The target is a helix-turn-helix transcriptional regulator from Fusobacterium, and the sequence shown may be just one domain of it.

Target sequence: MNIENRKSFGEVLKEVRLKNGDSMKSLSEKLGIFYTYVDKIEKNVRPINKNIFEKLLKAYSSDKKKLITAYTLEVFPENSIKDLKLLFDSNDYEFLYKFLFENLTDEEKKNLLKNMYDRLEIDCYKKGTYEKNKRKLELIKNKIDNLE

The site is mostly helical. It combines a hydrophobic surface (including F76, L84, L87, F88, F95, F99, L112 and M116) with polar and charged residues such as N103, E108, N115, R119 and K127. The binder is a 75-residue minibinder that meets it mainly through helices 1 and 2.

Starting binder: NDDDEPTLSDIFLLALMETLIEALEVRKEAAKKDGKKAEEILRSFKINTRILVEPMLKSKQKEVRRKAREVLAMV

Structure prediction before any mutation:
């Protein structure tokens, strides 16, 4: 697994924040949230919600693509995203992000994650790859739980 | 059976298309009952679904291609 595949959204956020010269307190003021929530997001203790993520993209617009990619990769395996890139003419995580946030209801996003979990679990059973994919299953399940 | 086995990306695409089918059915039922506004929502969703799914017709995986044809028949 390369370094890009191992970076969490929280780690990418911290890098972007430091690049922009912001403390956690300074970023929290830009987002209208408590600095402890920024800290929890960066430490992967709590997910960023949609409204705050949209504010974040406006605050760090020059890093929008990097932030969207990191957010998307927490749910969807990078190989899935890479295959999408081969099927589309453009390397456009923004379209996938826009589709997920603008065209699906919260219930439909949860159903997508459940469908992914179920299909991956069956595939792991068929191939005997449960231990290899245990972390991916856990990440998907955590995202499902946090949408409630 | 490497050639016929779905990859992780194939699993994602199949799950996405299952979700799109369910979402299309919900919006089609709403359009039958609520008229003009629901029809505009369905129309917009169909356009975006077509844009997303049409490239999947070129997938190397036959189940992805079959599911893509099923989705596109609904839009």
């Amino acid at each position: 697994m390369n370094i890009e595949n191992r970076k969490s959204f929280g780690e990418v956020l911290k890098e972007v924040r430091l690049k922009n010269g912001d403390s956690m307190k300074s970023l929290s003021e830009k987002l209208g949230i408590f600095y402890t929530y920024v800290d929890k997001i960066e430490k992967n203790v709590r997910p960023i919600n949609k409204n705050i993520f949209e504010k974040l993209l406006k605050a760090y617009s020059s890093d929008k693509k990097k932030l969207i990619t990191a957010y998307t990769l927490e749910v969807f395996p990078e190989n899935s995203i890479k295959d999408l890139k081969l099927l589309f003419d453009s390397n456009d995580y923004e379209f996938l992000y826009k589709f997920l946030f603008e065209n699906l209801t919260d219930e439909e996003k949860k159903n997508l994650l459940k469908n992914m979990y179920d299909r991956l679990e069956i595939d792991c059973y068929k191939k005997g790859t449960y231990e290899k994919n245990k972390r991916k299953l856990e990440l998907i399940k955590n995202k499902i739980d946090n949408l409630e | 059976n490497d050639d016929d086995e779905p990859t992780l990306s194939d699993i994602f695409l199949l799950a996405l298309m299952e979700t799109l089918i369910e979402a299309l059915e919900v919006r089609k039922e709403a359009a039958k009952k609520d008229g003009k506004k629901a029809e505009e929502i369905l129309r917009s969703f169909k356009i975006n679904t077509r844009i997303l799914v049409e490239p999947m017709l070129k997938s190397k995986q036959k189940e992805v291609r079959r599911k893509a044809r099923e989705v596109l028949a609904m839009v």

All structures and binding effects here are computer predictions, not measurements. Each mutant is built on, and compared with, the best design so far, which I call the incumbent.

## Mutant 1: R27→Y

Binder R27, in helix 1, forms a salt bridge with target E108 and a hydrogen bond to the backbone of N103. The predicted consequence of R27→Y for complex formation is a large loss. No reliable binding mode emerges. Tyrosine can donate a hydrogen bond, but it has no positive charge to offer E108, and its rigid ring probably cannot follow arginine's path.

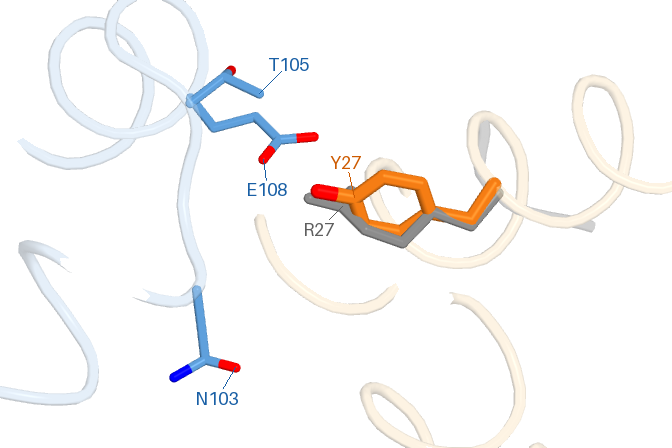
R27→Y laid onto the earlier design's pose near target N103, T105 and E108, with the old side chain gray, the new one orange and target residues blue. The close-ups each come from a single predicted structure, whose polar contacts are dashed; some don't hold up in repeat predictions, and the text doesn't count them.

## Mutant 2: R27→N

This replacement puts a small amide at the same link to target N103 and E108. What R27→N produces is much weaker predicted binding, again without a trustworthy pose. Polarity alone seems insufficient: both replacements give up arginine's charge and flexible reach, so R27 stays.

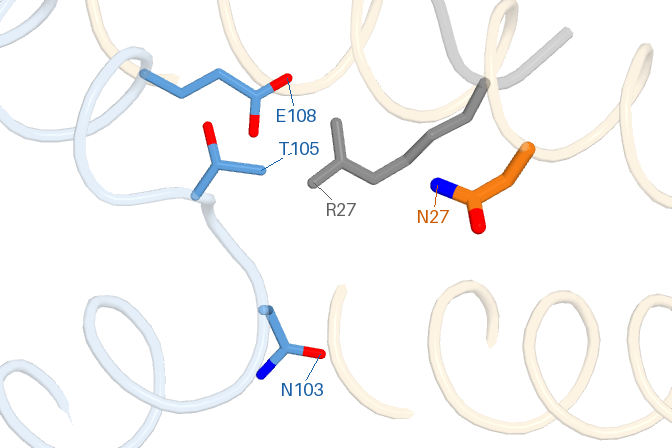
R27→N with target N103, T105 and E108.

## Mutant 3: T49→V

Binder T49, in helix 2, only grazes target F99. In predicted binding, T49→V has the advantage over the incumbent. Valine now rests against F99, while elsewhere binder K67 comes near the like-charged target R119. Valine is about threonine's shape with a methyl in place of the hydroxyl, which plausibly suits an aromatic neighbor better. V49 is carried forward.

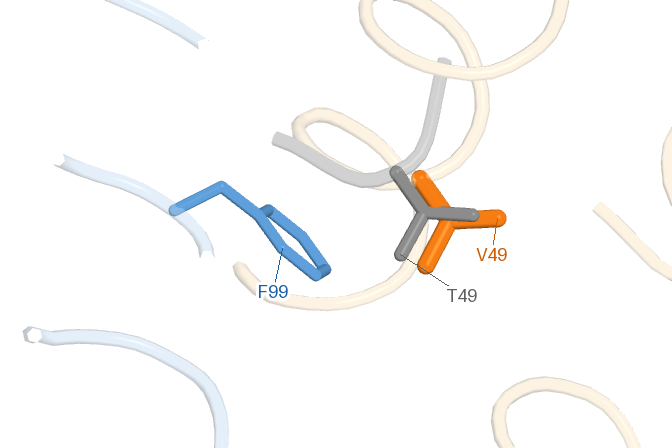
T49→V beside target F99.

## Mutant 4: E5→V + I51→K

In the incumbent, E5 of the binder's N-terminal loop makes a salt bridge with target K132 and lies near the like-charged D123. Binder I51, in helix 2, leans on target F95. Here E5→V + I51→K lowers predicted binding. V5 just brushes K127, and K51 makes little contact with F95. An ion pair and a hydrophobic contact are given up together, so either could be responsible.

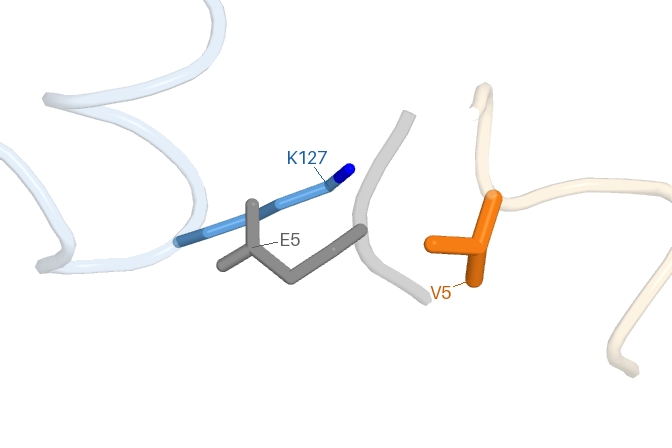
E5→V near target K127, with the old binder laid onto the new pose.

## Mutant 5: I51→K

This time only I51, the partner of target F95, is replaced. Against the incumbent, I51→K is predicted to be weaker. Lysine finds no stable partner, and binder T19 loses touch with target E108. The aromatic F95 apparently prefers a compact hydrophobic neighbor. This replacement could account for the previous result, leaving the effect of E5→V unsettled.

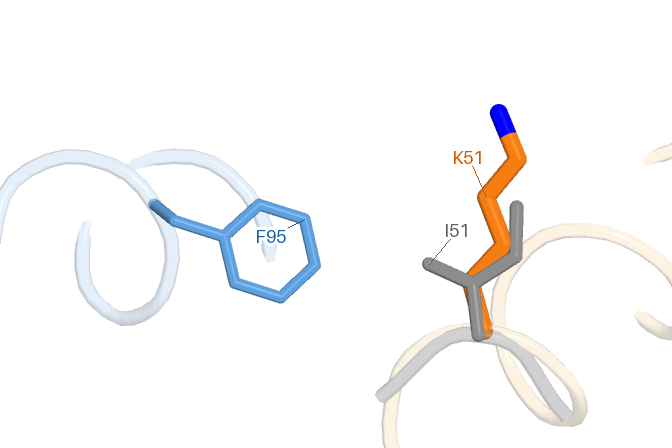
I51→K beside target F95.

## Mutant 6: S9→A

Binder S9, early in helix 1, sits against target S80 and D83. S9→A disfavors binding in the model. Alanine keeps both neighbors and adds N79, while binder P55 loses target F88. The missing hydroxyl may matter in this polar spot, since it hydrogen-bonds to D83 in the starting design, although that bond is not evident in the incumbent.

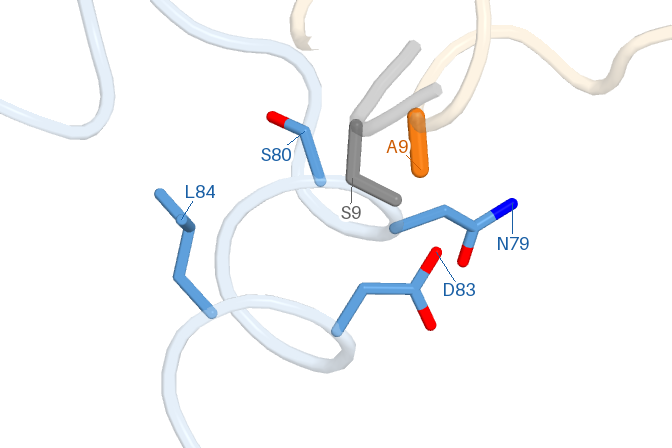
S9→A with target N79, S80, D83 and L84.

## Mutant 7: L16→I + L20→I

These two helix 1 leucines face the hydrophobic surface, L16 at target L112 and L20 at F99. For complex formation, L16→I + L20→I is a predicted loss. The binder shifts, with I16 reaching L96, Y97 and L100 as well as L112, and I20 trading F99 for L100. Binder F12 gains L120 but loses F76, and I11 and T19 also lose contacts. Isoleucine branches closer to the backbone than leucine, which may force a poorer fit, though neither replacement can be singled out.

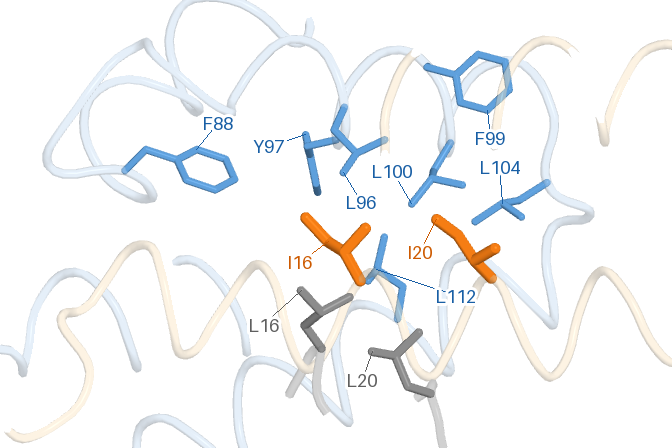
L16→I + L20→I among target F88, L96, Y97, F99, L100, L104 and L112.

## Mutant 8: A23→G

Binder A23, in helix 1, lies at the edge of contact with target E108. With A23→G, the model gives weaker binding. Glycine is similarly marginal there, and binder E18 gains a contact with target R119, so the contacts do not explain the drop. Glycine's tendency to loosen helices is a possible cause.

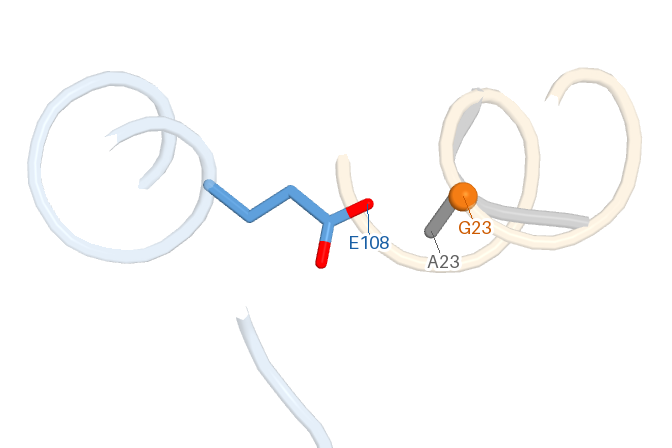
A23→G near target E108.

## Mutant 9: L16→K

Binder L16, the partner of target L112, now receives a charged side chain. The predicted advantage goes to the incumbent over L16→K, by a wide margin. The model cannot place this mutant with confidence. Burying a lysine in such hydrophobic surroundings would strip water from its charge with little compensation, which is the likely problem.

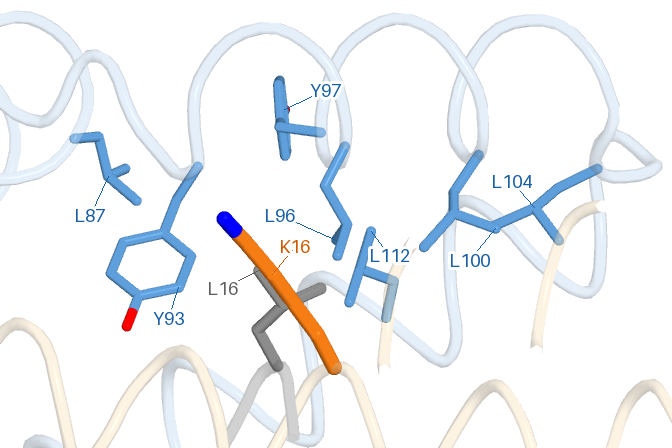
L16→K among target L87, Y93, L96, Y97, L100, L104 and L112.

## Mutant 10: I11→K + P55→G

Binder I11, in helix 1, contacts target M116 and L120, while P55, in helix 2, lies against L87 and F88. Here I11→K + P55→G sharply lowers predicted binding. K11 ends up near the positive target K126, and G55 hardly reaches L87. Binder L14 loses R119, A15 exchanges M116 for R119, and T19 loses E108. Charge repulsion and lost hydrophobic contact on both helices could all contribute.

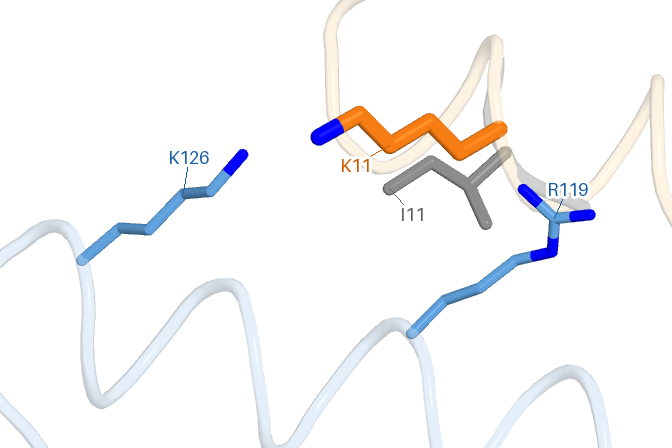
I11→K near target R119 and K126, with the old binder laid onto the new pose.

## Mutant 11: F12→L + L13→Y

In helix 1, F12 is surrounded by target F76, S80, L84, L100, L112 and M116, and L13 also touches L84. Compared with the incumbent, F12→L + L13→Y comes out weaker in the prediction. L12 contacts only L87 and M116, and Y13 moves to F88. A new hydrogen bond from binder E22 to target N111 comes with lost contacts at binder I11, T19 and L52. Leucine may underfill the ring's space, or tyrosine may be too bulky next door, and this pair cannot distinguish the two.

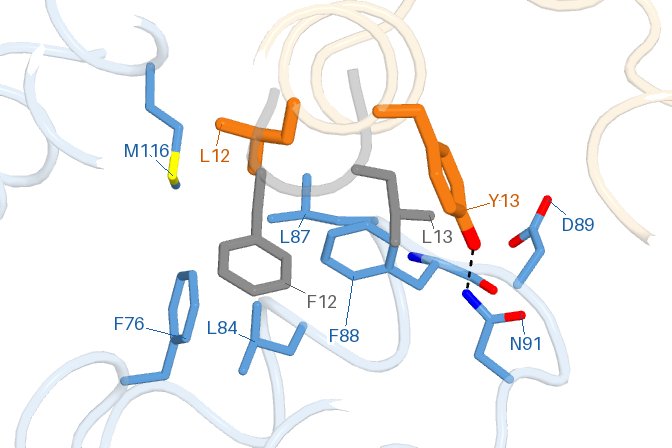
F12→L + L13→Y with target F76, L84, L87, F88, D89, N91 and M116.

## Mutant 12: L8→N + S9→A

At the start of helix 1, L8 lies against target P77, N79, S80 and K136, and S9 against S80 and D83. Together, L8→N + S9→A favors binding in the model. N8 hydrogen-bonds to target N133, A9 only skims S80 and D83, and binder E5 gains a salt bridge with target K127. Meanwhile binder F12, T19 and F45 lose S80, E108 and F99, respectively.

Since S9→A alone was unfavorable, the gain probably comes from L8→N or from the combination, though L8→N is not tested alone. An amide may suit this largely polar margin better than leucine. Both replacements join V49 in the incumbent.

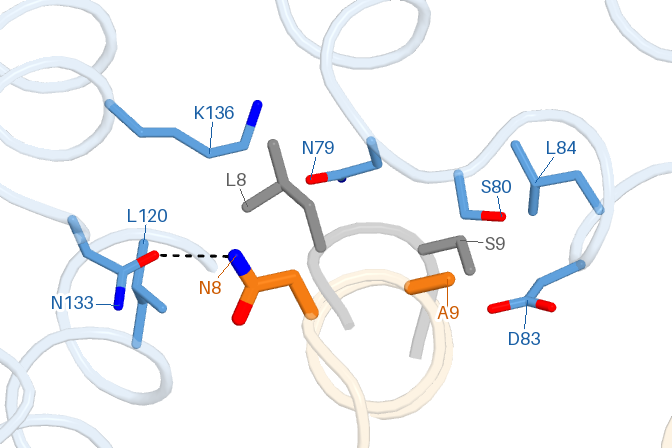
L8→N + S9→A with target N79, S80, D83, L84, L120, N133 and K136.

## Mutant 13: L14→Q + N48→L

Binder L14, in helix 1, rests against target R119. N48, in helix 2, touches F99 and hydrogen-bonds to N103. The computed consequence of L14→Q + N48→L is a large loss of binding. Q14 adds a hydrogen bond to R119, while L48 keeps its neighbors but cannot make the bond to N103. The pose moves: binder F12 leaves F76 for L87 and F88, L13 loses L84, and I51 loses F95. The N103 bond may help hold the helices in register, but the two replacements are not separated.

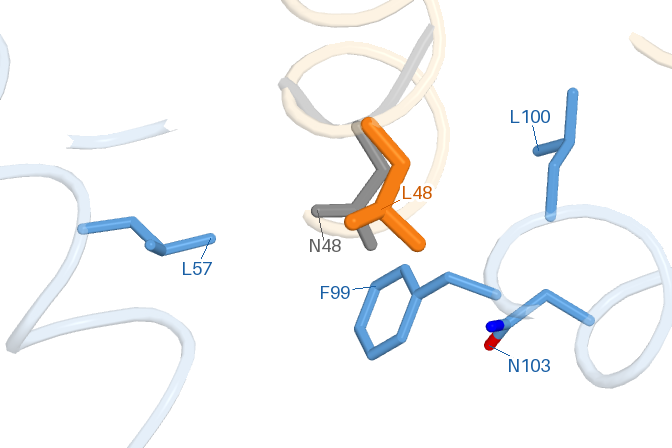
N48→L with target L57, F99, L100 and N103, the old binder laid onto the new pose.

## Mutant 14: E18→N

In the incumbent, E18 of helix 1 lies against target N115. What E18→N yields is far weaker predicted binding. The shorter asparagine scarcely reaches N115, and the binder's E5 and P6 lose their links to target K127, although F12 and F45 regain S80 and F99. Removing a negative charge near R119, the salt-bridge partner of E18 in the starting design, may also hurt.

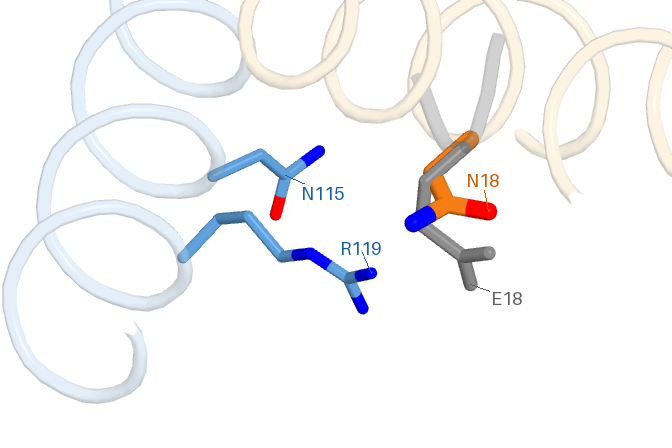
E18→N with target N115 and R119.

## Mutant 15: F12→I

The ring of binder F12 now contacts target F76 and M116. Between F12→I and the incumbent, predicted binding strongly favors the incumbent. I12 keeps both neighbors and adds P77, S80 and L120, but binder N8 swaps its N133 hydrogen bond for contact with L120. Having more neighbors need not mean fitting better. Both mutants that remove this ring fare worse, suggesting that a flat aromatic shape matters here.

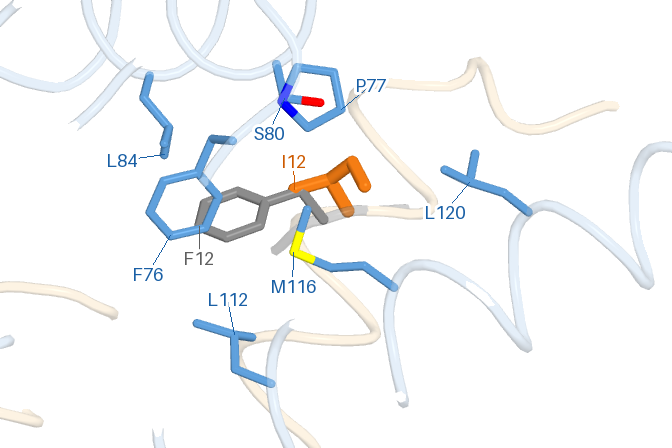
F12→I among target F76, P77, S80, L84, L112, M116 and L120.

## Mutant 16: S59→K

Binder S59, in the loop after helix 2, has only glancing contact with target L87. Here S59→K reduces predicted binding. Lysine merely brushes L86. Farther away, binder N8 loses its bond to N133 and F12 loses F76, while F12 and F45 pick up S80 and F99. The local contacts offer no clear explanation.

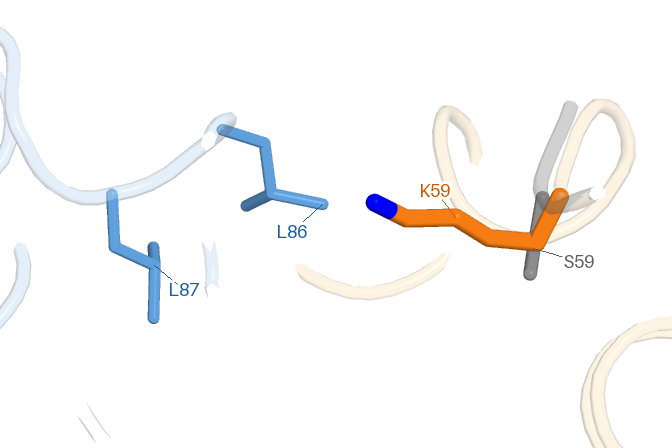
S59→K near target L86 and L87.

## Mutant 17: A23→E

Binder A23 sits just within reach of target L104 and E108. Against the incumbent, A23→E is much weaker in the model, and no dependable pose is found. Glutamate would put bulk and negative charge beside E108, possibly disturbing its salt bridge with binder R27. Given the glycine result, alanine seems to work by being small, neutral and helix-friendly.

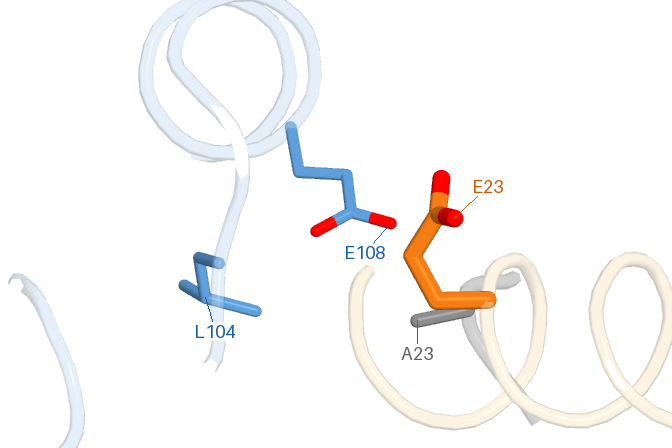
A23→E near target L104 and E108.

## What the predictions favor

The best design overall is mutant 12, carrying L8→N + S9→A + T49→V. It has a confidently modelled interface and is predicted to bind far better than the starting design.

Final binder: NDDDEPTNADIFLLALMETLIEALEVRKEAAKKDGKKAEEILRSFKINVRILVEPMLKSKQKEVRRKAREVLAMV

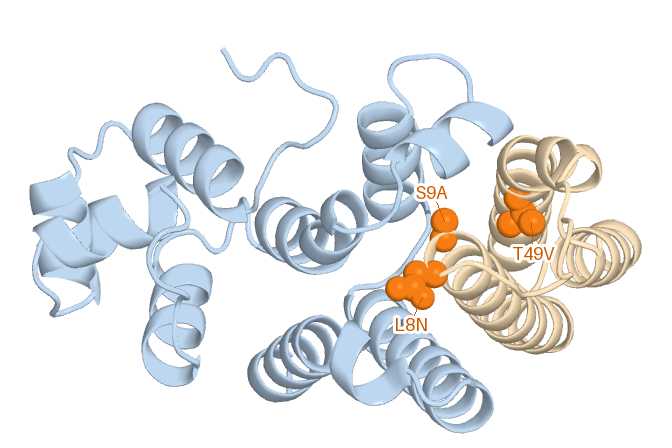
The whole final complex, with the target pale blue, the binder pale orange and side chains that differ from the start as orange spheres.

For the center of this site, the predictions favor hydrophobic side chains of the right shape. That means an aromatic ring at binder position 12 for target F76 and M116, leucine at 16 for L112, and a nonpolar residue at 51 for F95. Valine is preferred to threonine at 49, near F99. Binder I11, L13, L20 and P55 also line this surface, but are changed only in pairs, so their individual importance is less certain.

Around that center, the predictions favor specific polar partners: binder R27 for target E108 and the N103 backbone, E18 near N115 and R119, and a small A23 beside E108. With less direct evidence, they also support N8 for N133 (alongside A9), N48 for N103, and E5 for K127.

They argue against lysine facing the hydrophobic surface or in the loop at 59, glycine or an acid at 23, and trading away the arginine at 27 or the ring at 12, even when the substitute touches more of the target.